Scientist: The target is a DUF5619 domain-containing protein from unclassified Chloroflexota: MKTLRLCLGEDIQFHEAQNIANAEAAKYLTDPMVLSWLNRKTGRHSPDVDCCREEGKEAWEIYAESRGGTLRVEMASQYVFIFREGLGNQTI

The starting nanobody, numbered sequentially along its chain, is: EVQLVESGGGLVQTGGSLRLSCTASGSISSFGNMGWYRQVPGTQYELVAGILIDGSTIYEDSVKGRFTISRDNAKNTLYLQMNSLKPEDTGMYYCAGRDKVTNLASWGQGTQVTVSS

Predicted complex (target, then binder):
Amino acid sequence: MKTLRLCLGEDIQFHEAQNIANAEAAKYLTDPMVLSWLNRKTGRHSPDVDCCREEGKEAWEIYAESRGGTLRVEMASQYVFIFREGLGNQTI
Amino acid sequence: EVQLVESGGGLVQTGGSLRLSCTASGSISSFGNMGWYRQVPGTQYELVAGILIDGSTIYEDSVKGRFTISRDNAKNTLYLQMNSLKPEDTGMYYCAGRDKVTNLASWGQGTQVTVSS
């Protein structure tokens, strides 16, 4: 999985983080689709899955990997978003 | 968080037809782009058909002319009409929709399609 690490320098809100993550992913994916995320500041993640445990991986990470996650966008100690290619280049 | 539930899978002979349905627990209109994906065990999820927010559709080459994706917001349902089915169409079929605002994908649990020769 490719990882992009963004150093934003300041505390940002989740909505802004979503916008930044989507914009960064669009530089590498034709149709970026968010599979999962973690808010490191609160410990909350989406989707709210608890089905799987692996050493060194959380349920939200396993969820994204099983669905073909290829791009991880990390915002220092604040947020993580996992993407896959959606609809844009899987035809023709 | 909107839930998606697939139905309509089953066992069918080569040349047969199935219609898959994907029903949302909330409003399907909260989704932008939607699609059907399939997986054979041990493989990656493969996009089968997609429908964009503007209504345009895309298809994997192997299903063009045989499969039709459609979306009915009033019935809160995404459909996949599968005609002229082949054994290689066998797999678990998943519906996915992306929230218009967050771009977070919601996935169903899958429905099995098995095409016998």

All structures and binding changes here come from computed predictions, not measurements.

Is a binder with Tyr59 to Arg, Arg98 to Tyr and Thr102 to Gly expected to keep, gain or lose binding?

Colleague: It is expected to lose a great deal. Originally, Arg98 in CDR3 forms a salt bridge with target Asp31, Thr102 rests against target Gln18, and Tyr59 grazes target Thr91. The variant cannot be placed reliably, so blaming the missing charge pair is only a guess.

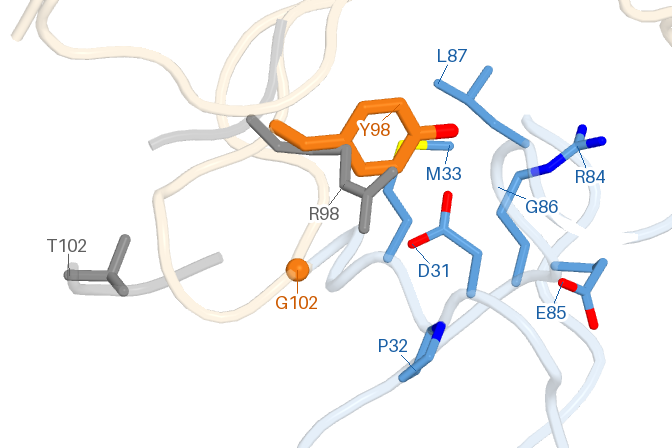
Arg98 to Tyr and Thr102 to Gly, overlaid on the earlier pose near target Asp31 and Met33, with old side chains gray, new ones orange and target residues blue. Each close-up shows one of several predicted models, with close polar atoms joined by dashes; the description keeps to bonds found in a majority of the models.

Scientist: What happens to affinity with Gly50 to Ser and Ile58 to Arg?

Colleague: Predicted affinity falls sharply. Both CDR2 positions start beside target Leu87, with Ile58 making the firmer contact. A charged arginine may suit that leucine poorly, but no dependable structure emerges to show it.

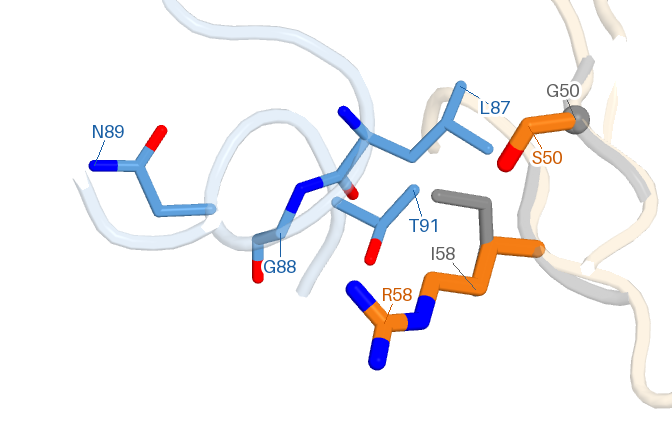
Ile58 to Arg and Gly50 to Ser, overlaid on the earlier pose near target Leu87 and Asn89.

Scientist: After Asn33 to Gln, Gly50 to Ser and Leu104 to Ile, does binding go down?

Colleague: Yes, predicted binding goes down. Gln33 and Ser50 stay beside target Leu87, and Ile104 against target Val34. Leu87 trades binder Ile58 for binder Tyr37, but the contacts offer no clear explanation.

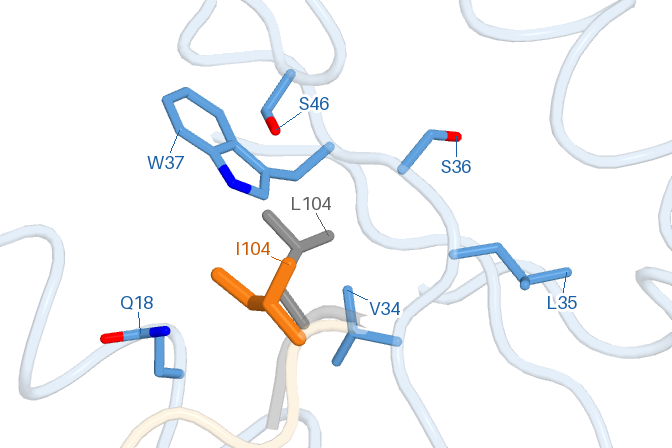
Leu104 to Ile, with target Val34, Trp37 and Ser46.

Scientist: Can I order Asn33 to Leu, Arg98 to Lys and Leu104 to Met without worrying about losing binding?

Colleague: Yes, binding is predicted to improve greatly, and this becomes the working design. Leu33 in CDR1 touches target Gly86 as well as Leu87. Lys98 preserves the salt bridge to target Asp31, while Met104 reaches beyond target Val34 to Trp37 and Ser46. Broader nonpolar packing plausibly helps, though no single replacement can take the credit.

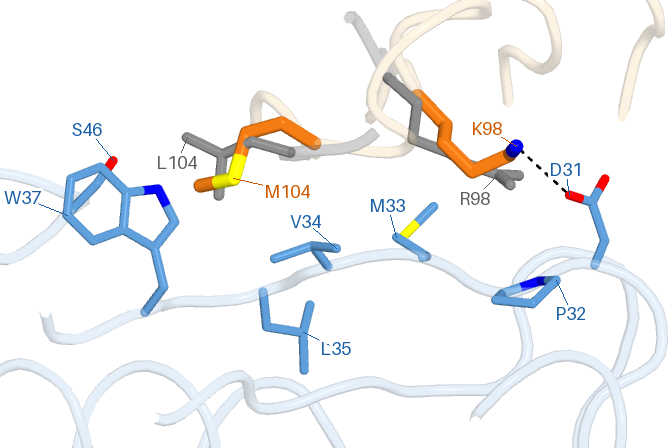
Leu104 to Met and Arg98 to Lys, with target Asp31, Val34 and Trp37.

Scientist: Would you expect Leu52 to Val, Thr102 to Asn and Met104 to Gln to loosen the binder's hold?

Colleague: Yes, the modelled hold loosens considerably. Val52 loses its predecessor's faint contacts, and binder positions 102 and 103 both lose hydrogen bonds to target Asn22. Gln104 adds hydrogen bonds to target Val34 and Trp37, which apparently fail to compensate.

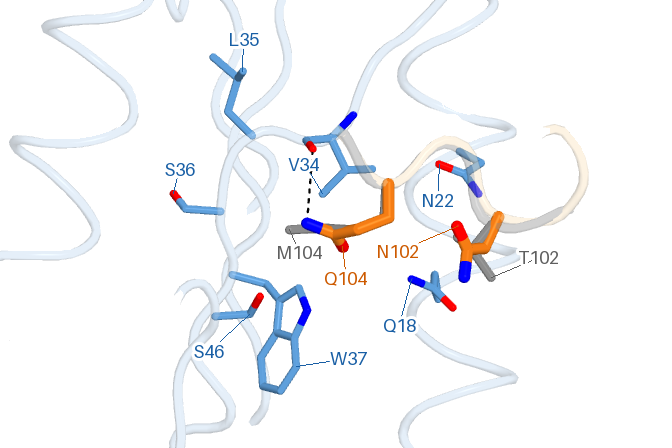
Met104 to Gln and Thr102 to Asn, with target Asn22, Val34 and Trp37.

Scientist: Would Leu52 to Pro with Met104 to Trp bind better or worse than the working design?

Colleague: Better, by prediction, so both replacements join the working design. Pro52 settles against target Leu87, which leucine only brushes. Trp104 keeps target Val34, Trp37 and Ser46 and adds Leu35, Ser36 and Pro47, suggesting that this patch suits a broad aromatic ring. Binder Leu33 also gains target Asp31 and Met33. Either replacement could be responsible.

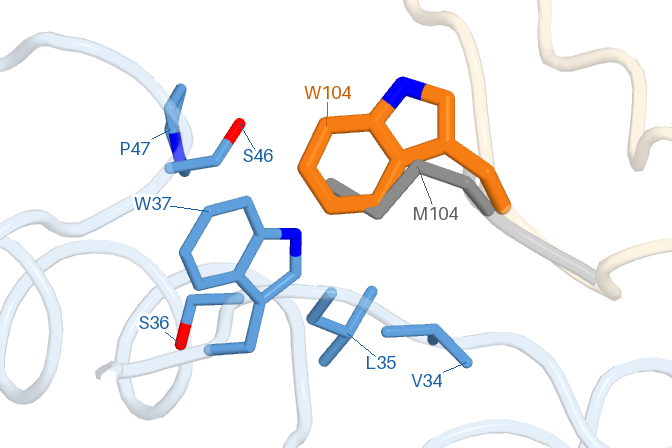
Met104 to Trp, with target Val34 through Trp37, Ser46 and Pro47.

Scientist: Should Lys98 to Gln with Trp104 to Lys keep, gain or lose binding?

Colleague: It is predicted to lose heavily. Neutral Gln98 still bonds to the backbone of target Pro32 but cannot form the salt bridge. Lys104 retains only target Val34 and Leu35, and the binder shifts. Losing both the charge pair and the ring's coverage probably explains it.

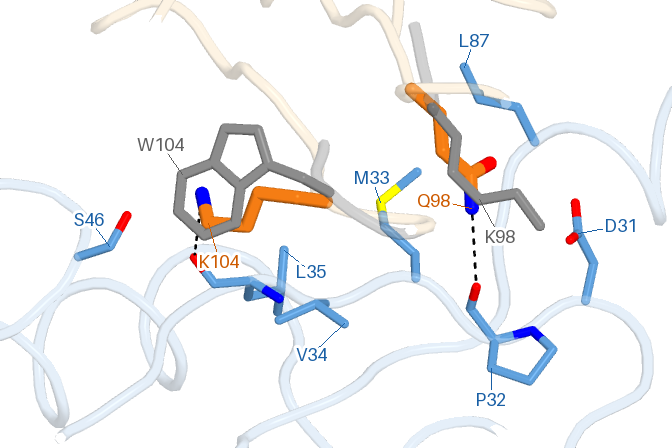
Trp104 to Lys and Lys98 to Gln, with target Asp31, Val34 and Leu35.

Scientist: How does affinity respond to Leu33 to His, Lys98 to Leu and Asn103 to Ile?

Colleague: Computed affinity falls steeply. His33 gains a hydrogen bond to target Asp31, but Leu98 gives up the salt bridge. Ile103 loses hydrogen bonds to target Asn22 and the Val34 backbone. Greasy side chains seem poor substitutes at these two polar sites.

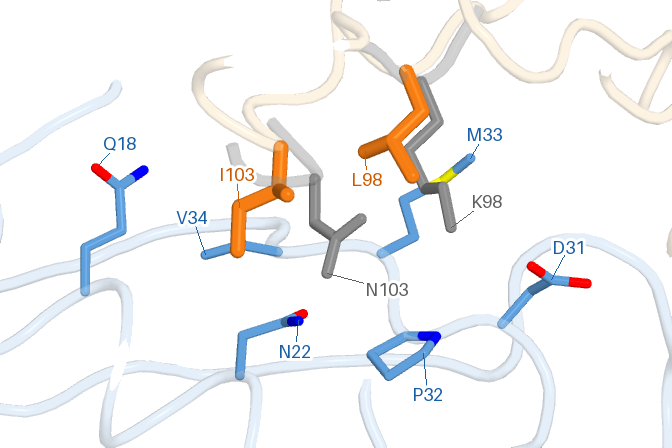
Asn103 to Ile and Lys98 to Leu, with target Asn22, Asp31 and Val34.

Scientist: Does binding go down after Ile58 to Tyr and Ala105 to Asn?

Colleague: Yes, a long way in the prediction. In the working design, Ile58 only skims target Leu87, whereas Ala105 lies against target Met33 and pairs backbones with Val34. Asparagine might disturb that close approach, but the variant's placement is too uncertain to tell.

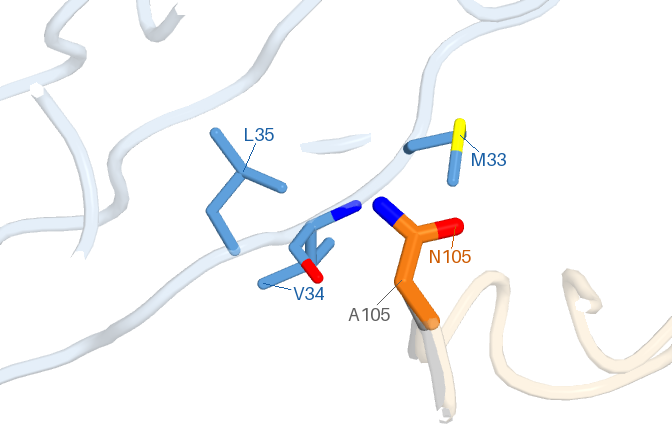
Ala105 to Asn, overlaid on the earlier pose beside target Met33, Val34 and Leu35.

Scientist: Can I safely order Ile53 to Pro, Lys98 to Arg and Trp104 to Leu?

Colleague: No, expect a large drop in binding. Arg98 keeps the salt bridge, but Leu104 touches only target Val34, making lost ring packing a likely contributor. Position 53 has no stable contact either way, although proline could alter its loop.

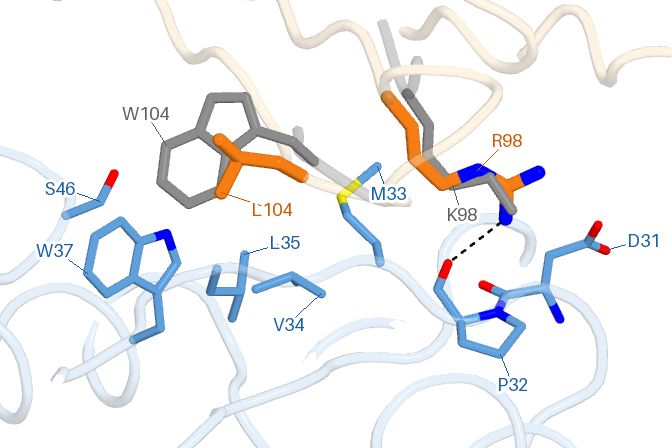
Trp104 to Leu and Lys98 to Arg, with target Asp31, Val34 and Trp37.

Scientist: Would Thr102 to Trp and Asn103 to Leu loosen the hold?

Colleague: Yes, the predicted hold is far looser. Thr102 and Asn103 both hydrogen-bond to target Asn22, the threonine through its backbone. Tryptophan may crowd that spot, and leucine has no amide to offer, but there is no trustworthy pose to check.

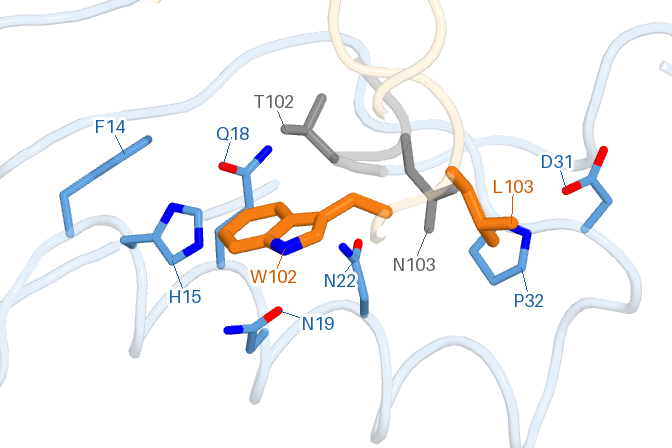
Asn103 to Leu and Thr102 to Trp, with target Gln18, Asn22 and Pro32.

Scientist: Would Pro52 to Gly with Thr102 to Ser bind better or worse than the working design?

Colleague: Much worse, as modelled. Gly52 lets go of target Leu87. Ser102 keeps the backbone bond to target Asn22 but no longer leans on Gln18, perhaps for want of threonine's methyl group. Even small packing contacts may matter here.

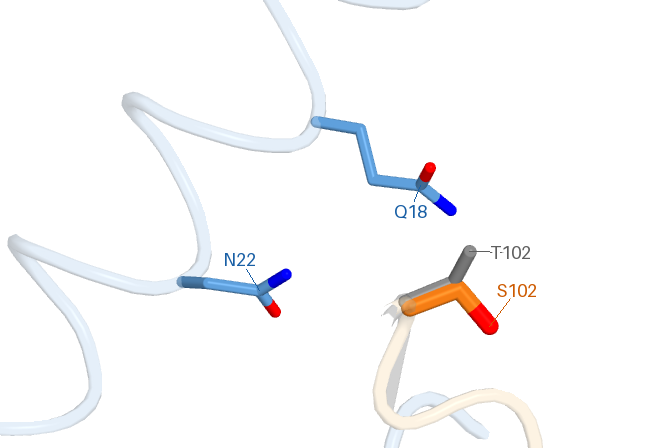
Thr102 to Ser, with target Gln18 and Asn22.

Scientist: Is Pro52 to Glu with Asn103 to Ser likely to keep, gain or lose binding?

Colleague: A large loss is predicted. Glu52 finds no lasting partner in place of target Leu87. Ser103 maintains backbone pairing with target Val34 but loses Asn22 and Pro32, so being polar may not suffice without asparagine's reach.

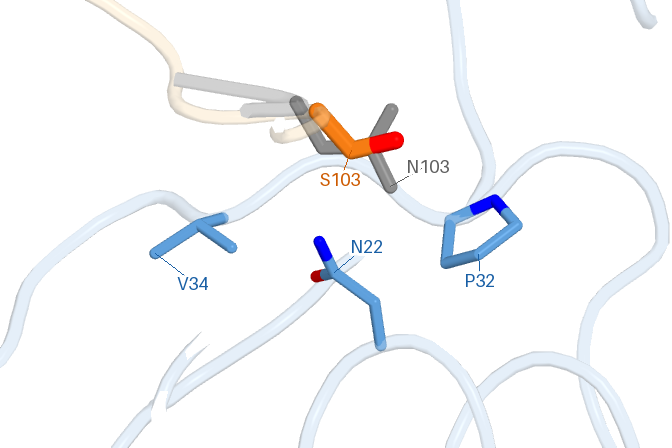
Asn103 to Ser, with target Asn22, Pro32 and Val34.

Scientist: What do Leu33 to Tyr and Thr102 to Asn do to affinity?

Colleague: Modelled affinity falls a long way. Tyr33 adds hydrogen bonds to target Asp31 and the Leu87 backbone, but Asn102 loses its bond to target Asn22. Binder framework residues Tyr37 and Gln44 lose theirs to target Gly86 and Glu65. The local gains seem outweighed by losses across the interface.

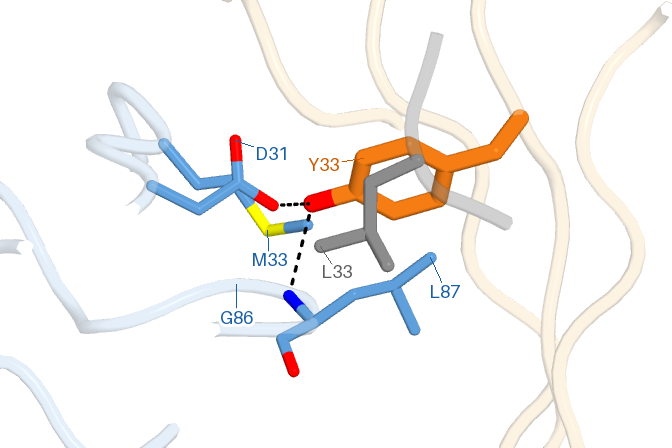
Leu33 to Tyr, with target Asp31, Met33, Gly86 and Leu87.

Scientist: With Leu33 to Glu, Thr102 to Ser and Trp104 to Arg, does binding go down?

Colleague: Yes, computed binding goes down. Glu33 brings a negative charge close to target Asp31, which probably repels it, and Ser102 loses target Gln18. Arg104 touches target Val34 and hydrogen-bonds to Ser46, but covers less of the patch than tryptophan.

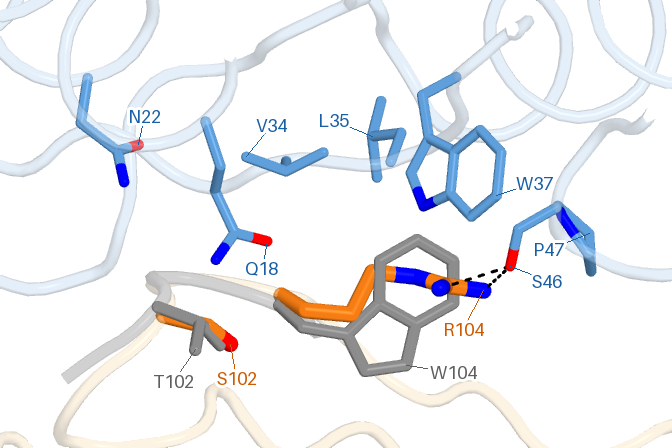
Trp104 to Arg and Thr102 to Ser, with target Gln18, Val34 and Ser46.

Scientist: Could I order Leu33 to Phe, Ile58 to Lys and Asn103 to Gly without risking binding?

Colleague: No, binding is expected to drop severely. Leu33 sits among target Asp31, Met33, Gly86 and Leu87, where phenylalanine may fit badly. Lys58 would put charge near that Leu87, and Gly103 removes the side chain facing target Asn22. Without a credible pose, these remain possibilities.

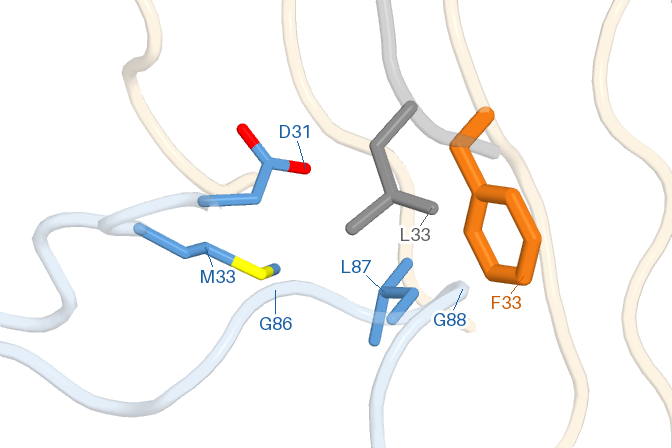
Leu33 to Phe, with target Asp31, Met33 and Leu87.

Scientist: Do you expect Lys98 to Asp and Ala105 to Gly to loosen the hold?

Colleague: Yes, the computed hold loosens greatly. Asp98 faces target Asp31 with the same charge, presumably turning attraction into repulsion. Gly105 keeps its backbone bond to target Val34 but has no methyl to set against Met33, and the binder changes position.

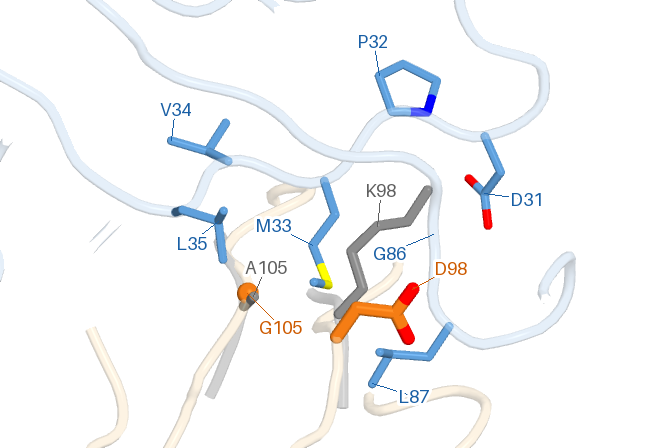
Lys98 to Asp and Ala105 to Gly, with target Asp31, Met33 and Val34.

Scientist: Does Lys98 to Val with Thr102 to Asn bind better or worse than the working design?

Colleague: Far worse, in the prediction. No convincing arrangement appears, so the new contacts are unknown. Valine cannot replace lysine's salt bridge to target Asp31, which fits the other variants lacking a positive charge there, though Asn102 may contribute.

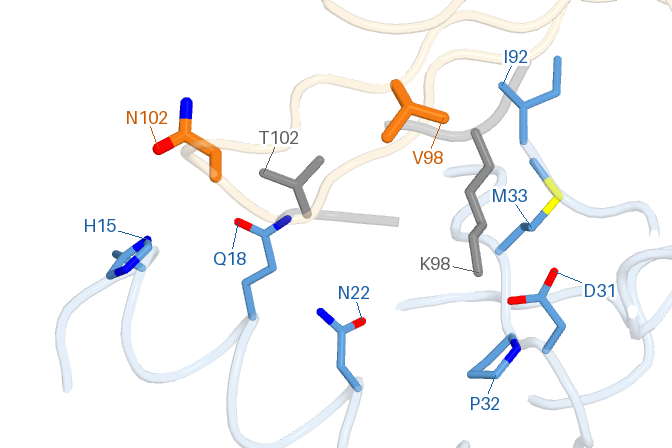
Lys98 to Val and Thr102 to Asn, with target Gln18, Asn22 and Asp31.

Scientist: Would Pro52 to Leu with Ala105 to Ile keep, gain or lose binding?

Colleague: It is expected to lose much of it. Ile105 keeps alanine's contacts and adds target Leu35, but Leu52 leaves target Leu87, and binder Glu46 and Leu47 lose their contacts with target Asn89. The extra bulk at 105 or the missing proline may change how the binder sits.

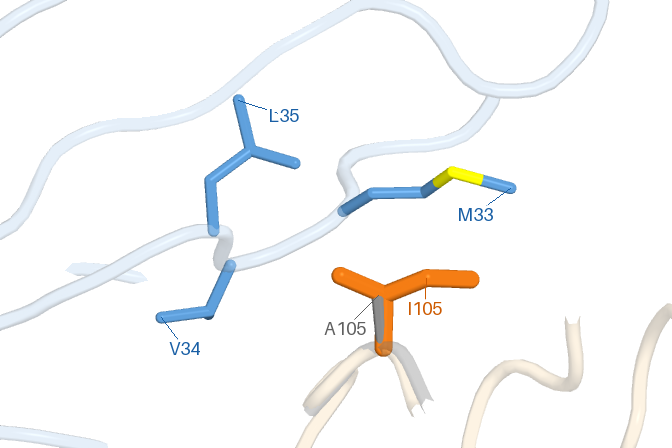
Ala105 to Ile, with target Met33, Val34 and Leu35.

Scientist: Which design comes out best overall?

Colleague: The working design with Asn33 to Leu, Leu52 to Pro, Arg98 to Lys and Leu104 to Trp, predicted to bind far better than the start: EVQLVESGGGLVQTGGSLRLSCTASGSISSFGLMGWYRQVPGTQYELVAGIPIDGSTIYEDSVKGRFTISRDNAKNTLYLQMNSLKPEDTGMYYCAGKDKVTNWASWGQGTQVTVSS

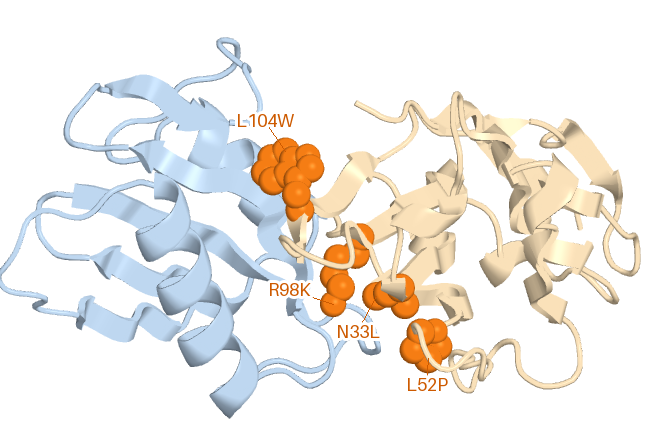
The whole final complex, with the target pale blue, the binder pale orange and side chains that differ from the start as orange spheres.

Scientist: What does this target want from a binder?

Colleague: The predictions favor a CDR3 that pairs backbones with target Val34 through positions 103 and 105. Around that pairing, they favor a positive residue at 98 for target Asp31, threonine at 102 and asparagine at 103 for target Gln18 and Asn22, and a small alanine at 105 against target Met33. At 104, a broad tryptophan spans target Val34 through Trp37, Ser46 and Pro47.

They also favor nonpolar Leu33 and Pro52 around target Leu87, while framework residues Tyr37, Gln44 through Leu47, and Trp107 meet a target surface that includes Arg67, Arg84 and Asn89.

They disfavor negative charge near target Asp31, a neutral residue at 98, losing the ring at 104, and both shrinking and enlarging 102, 103 or 105. Extra hydrogen bonds alone do not ensure a predicted gain. Because every variant combines replacements, each preference at a single position remains an inference.